Substitutions in a minibinder against an IrrE N-terminal-like domain-containing protein

The target was an IrrE N-terminal-like domain-containing protein from Nitrospirota.

Target sequence, possibly one domain of the protein: MHRSRPIKITLADLEQLAQTLSIKVSYENLKTSRGGSCRVRETRRIIINKHLPNSEKINLLAKELGEFELAGLDIPEPVRKKIERESREKGREGNQ

Starting binder sequence: SEERRRIERNIAHVRASFARDRADPNVKRAVIKGPPVEVNFPVSPASLGALERIFLRLLRERLQ

Computed backbone of the complex, before any changes:
Amino acid sequence: MHRSRPIKITLADLEQLAQTLSIKVSYENLKTSRGGSCRVRETRRIIINKHLPNSEKINLLAKELGEFELAGLDIPEPVRKKIERESREKGREGNQ
Amino acid sequence: SEERRRIERNIAHVRASFARDRADPNVKRAVIKGPPVEVNFPVSPASLGALERIFLRLLRERLQ
């Protein structure tokens, strides 16, 4: 059993936050690509490869949500920490 | 209708963007500059077709 490392959050926790931000989350067959953020007309979207393991879906969704302004939102602390962690790793990958 | 014509032009723009990406053997990102579709995320060449179909479907959703 894991000690008090990162609190486990669910995909639904992140989807609820996306809904609050008016961001549509879609699960699609992207073959080998993981997914990413986009905008179609007025709607911002996060498209996630439906074939990713659930943990990878969570990691990607948290990373992408970190690209949006979250200030002023009442975000549960475990959700906020996950987003911050994944956002830092994305910045590291982009080397900026 | 004007909306339908706008959607058809947007479809043509998305198709042109993906056609360019397919012609580039070094493609690493799907990039579409908007409006109405803005995309810039990592992709493999094997995923370009699936992505194109998704964006074409999303553009058409407003027709119902």
């Amino acid at each position: 059993m894991h000690r008090s490392r990162p609190i486990k959050i669910t995909l639904a926790d992140l989807e609820q936050l996306a809904q609050t931000l008016s961001i549509k989350v879609s699960y699609e067959n992207l073959k080998t690509s993981r997914g990413g953020s986009c905008r179609v007309r007025e709607t911002r979207r996060i498209i996630i490869n439906k074939h990713l393991p659930n943990s990878e879906k969570i990691n990607l969704l948290a990373k992408e949500l970190g690209e949006f302004e979250l200030a002023g939102l009442d975000i549960p602390e475990p959700v906020r920490k996950k987003i911050e962690r994944e956002s830092r790793e994305k910045g590291r990958e982009g080397n900026q | 209708s004007e909306e339908r014509r706008r959607i058809e032009r947007n479809i043509a723009h998305v198709r042109a963007s993906f056609a360019r990406d397919r012609a580039d053997p070094n493609v690493k990102r799907a990039v579409i500059k908007g409006p109405p579709v803005e995309v810039n995320f990592p992709v493999s060449p094997a995923s370009l077709g699936a992505l194109e179909r998704i964006f074409l479907r999303l553009l058409r959703e407003r027709l119902q």

All structures and binding effects here were model predictions, and experiments might show something different.

1. L51I, in the binder's second helix, was predicted to be deleterious relative to the starting design, which remained the baseline. Leucine had rested against target L30, whereas isoleucine only grazed target L30 and S33. Isoleucine branches closer to the backbone, which may have cost it reach in this setting. Elsewhere, binder N40 gained a backbone hydrogen bond with target S37, but binder S44 lost its bond to target S33.

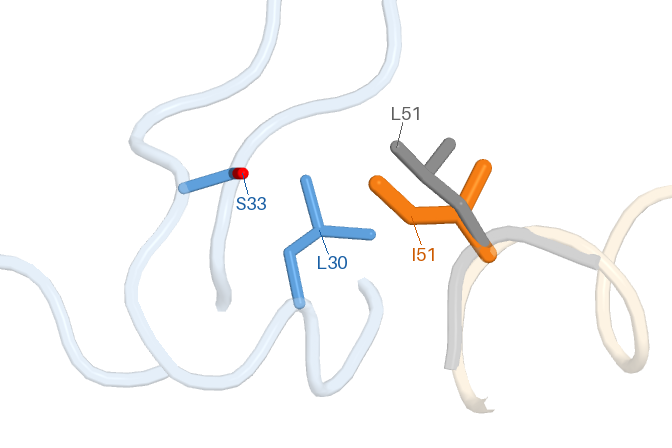
L51I beside target L30 and S33, with the old side chain in gray, the new one in orange and target residues in blue. Here and below, any dashes link polar atoms that lie close in one sampled model; the text counts only contacts that most of the models share.

2. F41Y, in the binder's second strand, was disfavored by the calculation and was not kept. Both rings lay across target G35, G36 and S37, where the glycines left the strand backbone exposed. Binder S47, however, lost its hydrogen bonds to the backbone of target L30 and S33, and a backbone bond to S33 passed from binder S44 to P42. The added hydroxyl may have been awkward to accommodate, although the ring's own contacts showed no penalty.

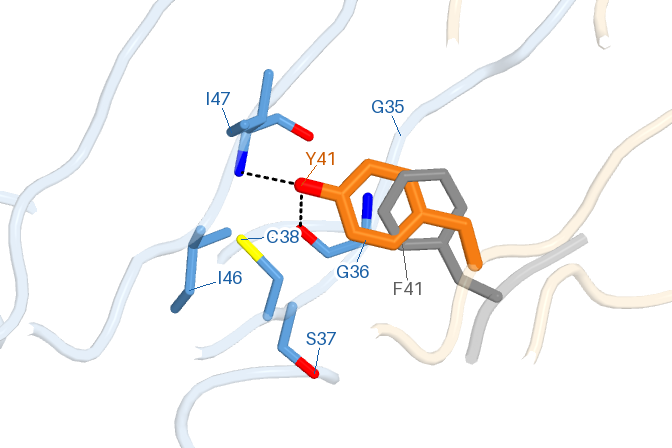
F41Y with target G35, G36, S37, C38, I46 and I47.

3. V39A with F41K, both in the second strand, was expected to give a much weaker binder, and the baseline stood. Binder V39 had only brushed target C38, while F41 had covered target G35 to S37. The variant could not be placed reliably on the target, so its contacts were unknown. Replacing a flat aromatic ring with a flexible, charged chain was a plausible cause, but its effect could not be separated from that of V39A.

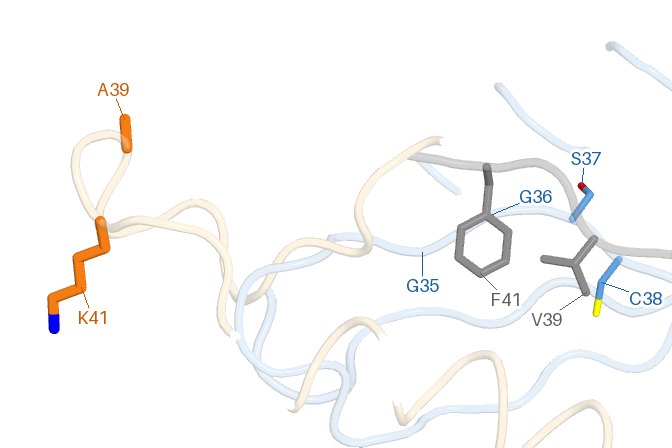
F41K and V39A laid onto the earlier design's pose, with target G35, G36, S37 and C38.

4. A50L with R62K, both in the second helix, was predicted to be neutral and was not carried forward. Binder A50 had scarcely reached target N29, whereas leucine lay against target N29, L30 and K31. Lysine kept the old arginine's contact with target R41, avoided its close approach of like charges, and formed a salt bridge with target E42. Losses may have offset these gains, since binder L51 drew away from target L30 and binder S47 lost its bond to the backbone of target S33.

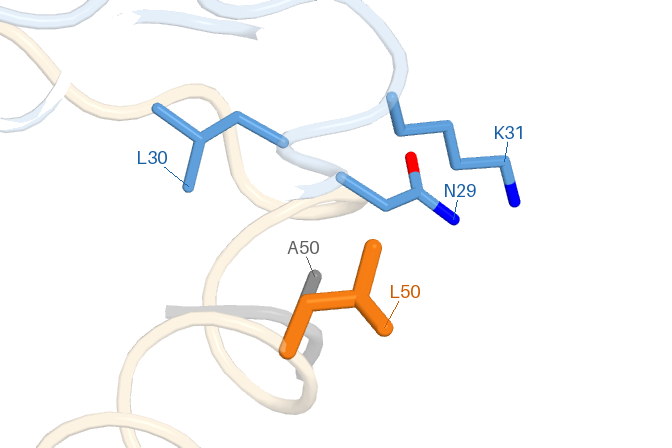
A50L beside target N29, L30 and K31.

5. P36S with E38H made no appreciable difference to the calculation, and the baseline was unchanged. In the loop before the second strand, serine kept proline's backbone hydrogen bond with target R41 but not its packing there. In the strand, histidine retained the backbone bond and packing with target R39 but gave up glutamate's salt bridge. Binder L59 also gained contact with target V40. Backbone pairing therefore appeared to matter more here than the salt bridge, though opposing effects could have cancelled.

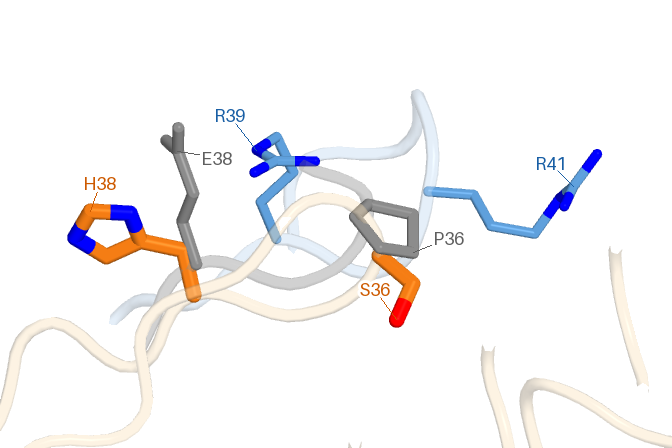
P36S and E38H with target R39 and R41.

6. P36G was predicted to be beneficial, and the variant became the baseline. Glycine preserved the backbone hydrogen bond with target R41 while giving up the proline ring's contact. Further along, binder F41 now also reached target C38 and I47, and binder P42 gained a backbone bond to target S33, although binder S44 and S47 lost some bonds to that target loop. Freeing the backbone from proline's constraint may have let the adjoining strand settle more closely.

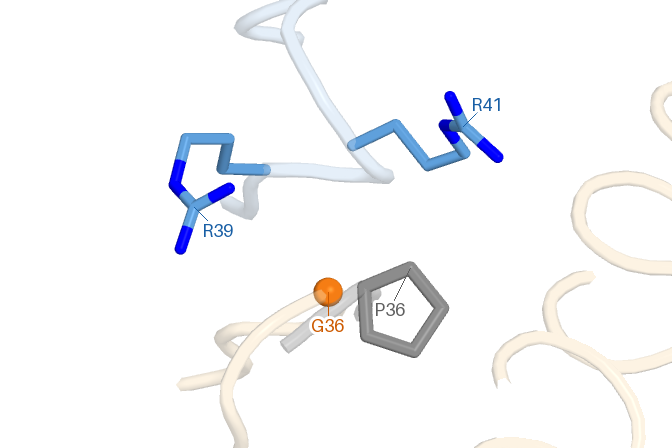
P36G near target R39 and R41.

7. E38Y was predicted to be neutral against the new baseline, so glutamate stayed. Tyrosine maintained the backbone hydrogen bond with target R39 but lost both the salt bridge and the packing against that arginine. As in trial 5, removing the charge carried no evident cost, suggesting that this strand position contributed mainly through its backbone. Salt bridges open to water often add little net stability.

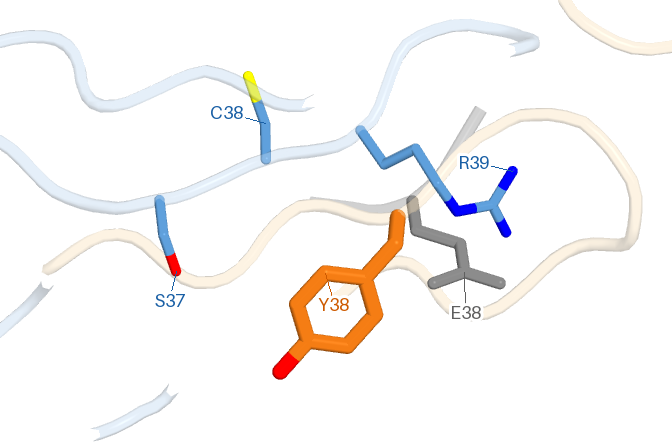
E38Y alongside target S37, C38 and R39.

8. P25G with L59M was strongly disfavored by the calculation and was dropped. Binder position 25, in a loop, made no lasting target contact with either residue. In the second helix, L59 had leaned on target V40, whereas methionine instead made a backbone hydrogen bond to target R41. Binder F55 gained contact with target V40, but binder F41 lost target C38 and I47. Glycine may have loosened the fold, or methionine may have repositioned the helix; the trial did not distinguish these.

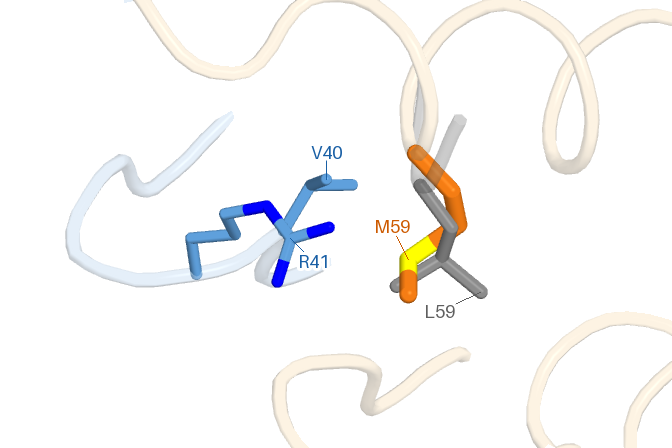
L59M beside target V40 and R41.

9. L51I, now made alongside G36, was expected to give a stronger binder and was adopted as the baseline. In this background leucine made only glancing contact with target L30 and S33, and isoleucine did the same, while binder F55 gained packing against target V40. The substitution disfavored in trial 1 thus depended on its context. Possibly leucine no longer had a close L30 contact to lose, leaving isoleucine's shape free to improve the seating of the helix.

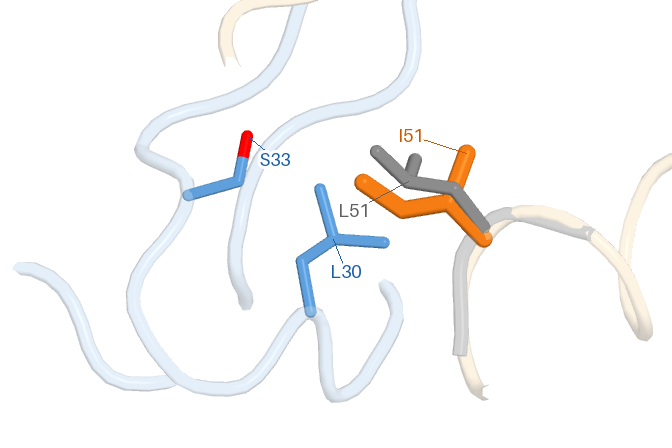
L51I with target L30 and S33.

10. V37G, in the second strand, was predicted to be strongly deleterious and was not kept. Valine had only skimmed target R39, and glycine lay at the fringe of target R39 and R41. Binder P42 lost contact with target G35, but these changes hardly explained so large an effect. Valine favors an extended backbone and glycine is far more flexible, so the substitution may have destabilized the strand that paired with the target.

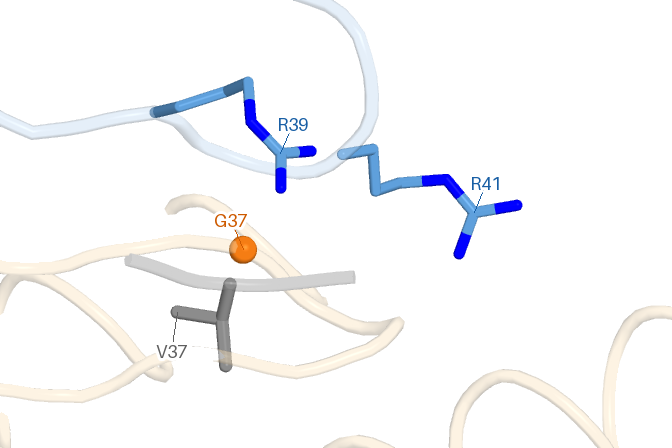
V37G near target R39 and R41.

11. L58D, in the second helix, was expected to make a much weaker binder, and leucine was retained. It had nestled against target V40 and R45, whereas aspartate made only a salt bridge with R45. Binder F41 also slipped from target S37 and C38 toward L30, and binder R6 and R57 came near the like charges of target R41 and R45, respectively. The new ion pair apparently could not repay the lost nonpolar packing and the cost of taking a carboxylate partly out of water.

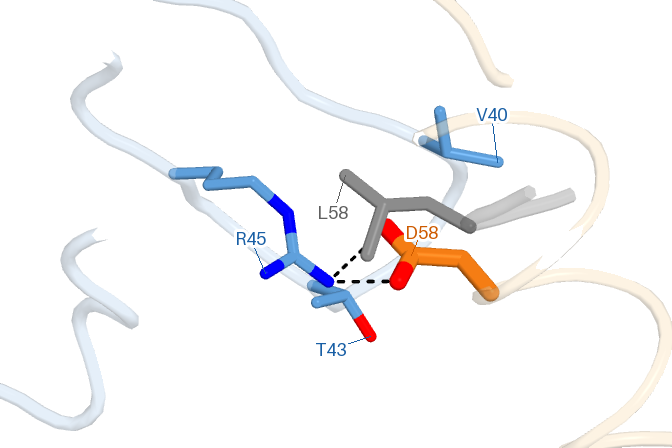
L58D with target V40, T43 and R45, the old binder laid onto the new pose.

12. F55M with R62L, both in the second helix, was favored by the calculation, and both entered the baseline. Methionine kept phenylalanine's contact with target C38 but not with V40. Leucine still lay against target R41, removing the old arginine's like-charge pairing along with its salt bridge to target E42. Binder A50 gained contact with target L30, while binder F41 lost target C38. Relief of repulsion may have helped, though binder R6 now approached target R41, and neither substitution could be credited alone.

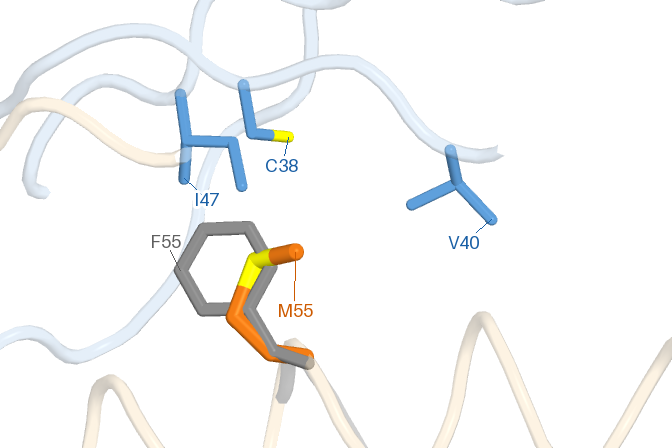
F55M among target C38, V40 and I47.

13. V37W with I51T was predicted to be highly deleterious, leaving the baseline in place. Despite its bulk, tryptophan only grazed target R39, as valine had. Threonine stayed marginally in touch with target S33 but lost isoleucine's light contact with target L30. The binder shifted, bringing its R29 to target K63, E64 and E67 while its F41 lost target I47. Either a large ring in the strand or a polar group on the helix face could have caused the displacement.

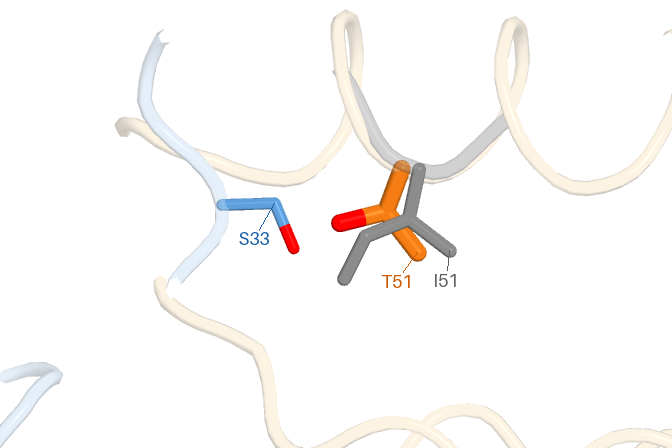
I51T near target S33, the old binder laid onto the new pose.

14. I51V with L58S was heavily disfavored by the calculation and was set aside. Valine retained only a faint contact with target L30. Serine still touched target V40 but replaced leucine's packing against target R45 with a hydrogen bond. Binder F41 lost target S37, binder A50 lost target L30, and binder G34 lost its backbone bond to target R39. The result agreed with trial 11 in suggesting that position 58 needed nonpolar bulk, although shortening position 51 may have contributed.

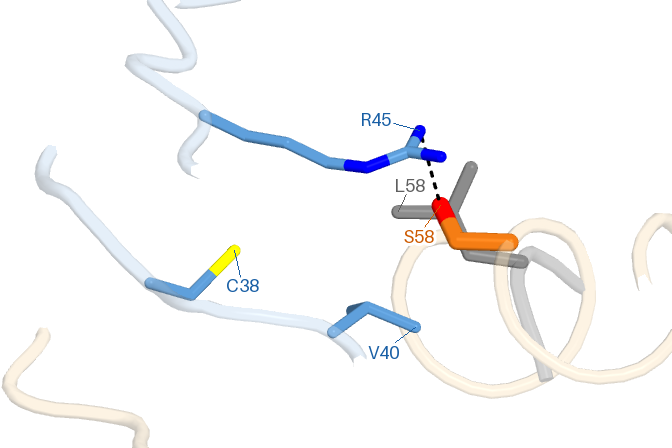
L58S with target C38, V40 and R45.

15. F41Q was expected to yield a far weaker binder and was not adopted. Phenylalanine had spanned target G35, G36, S37 and I47, whereas glutamine contacted only G36. No other contacts changed, which pointed to the ring itself. A polar amide presumably could not cover this flat stretch of backbone and the neighboring hydrophobic side chain as a phenyl group did.

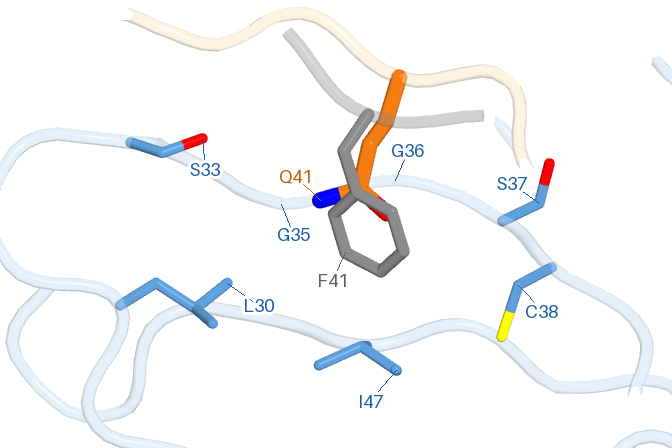
F41Q with target L30, S33, G35 to C38, and I47.

16. R57F, in the second helix, was predicted to be strongly deleterious, and arginine stayed. It had formed a salt bridge with target E28, while phenylalanine found no persistent partner. The binder moved, its R29 meeting target E64 and E67 as its F41 lost target I47. Backbone bonds from binder G34 to target R39 and from binder P42 to target S33 also disappeared. Unlike the salt bridge at position 38, this one may have helped hold the binder's orientation.

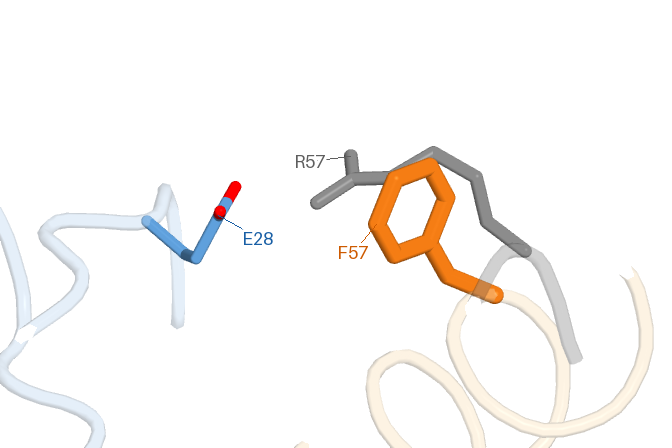
R57F beside target E28.

The best design overall was that of trial 12, carrying P36G, L51I, F55M and R62L. It was expected to be a much stronger binder than the starting design, and its interface was predicted with confidence.

Final binder sequence: SEERRRIERNIAHVRASFARDRADPNVKRAVIKGPGVEVNFPVSPASLGAIERIMLRLLRELLQ

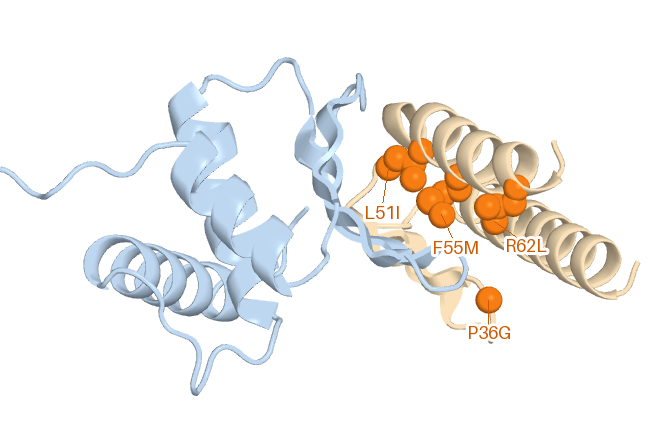
The whole final complex, with the target in pale blue, the binder in pale orange and side chains that differ from the start as orange spheres.

The predictions favored a binder that paired a strand with the target's and laid a helix alongside. Binder G36, E38 and N40 made backbone hydrogen bonds with target R41, R39 and S37, respectively. Glycine was preferred to proline at binder position 36 but strongly disfavored at 37, where valine probably supported the strand. Position 38 tolerated losing its charge. At position 41, phenylalanine covered target G35 to S37 and I47, and every variant that replaced it was disfavored, even with tyrosine.

On the binder's helix, the predictions favored leucine at 58 against target V40 and R45, and arginine at 57 opposite target E28. Isoleucine at 51 was favored only once G36 was present, and methionine at 55 and leucine at 62 were supported only as a pair. The calculations argued against polar replacements at 41 and 58, added flexibility within the pairing strand, and loss of the arginine at 57, even when such changes brought new hydrogen bonds or salt bridges.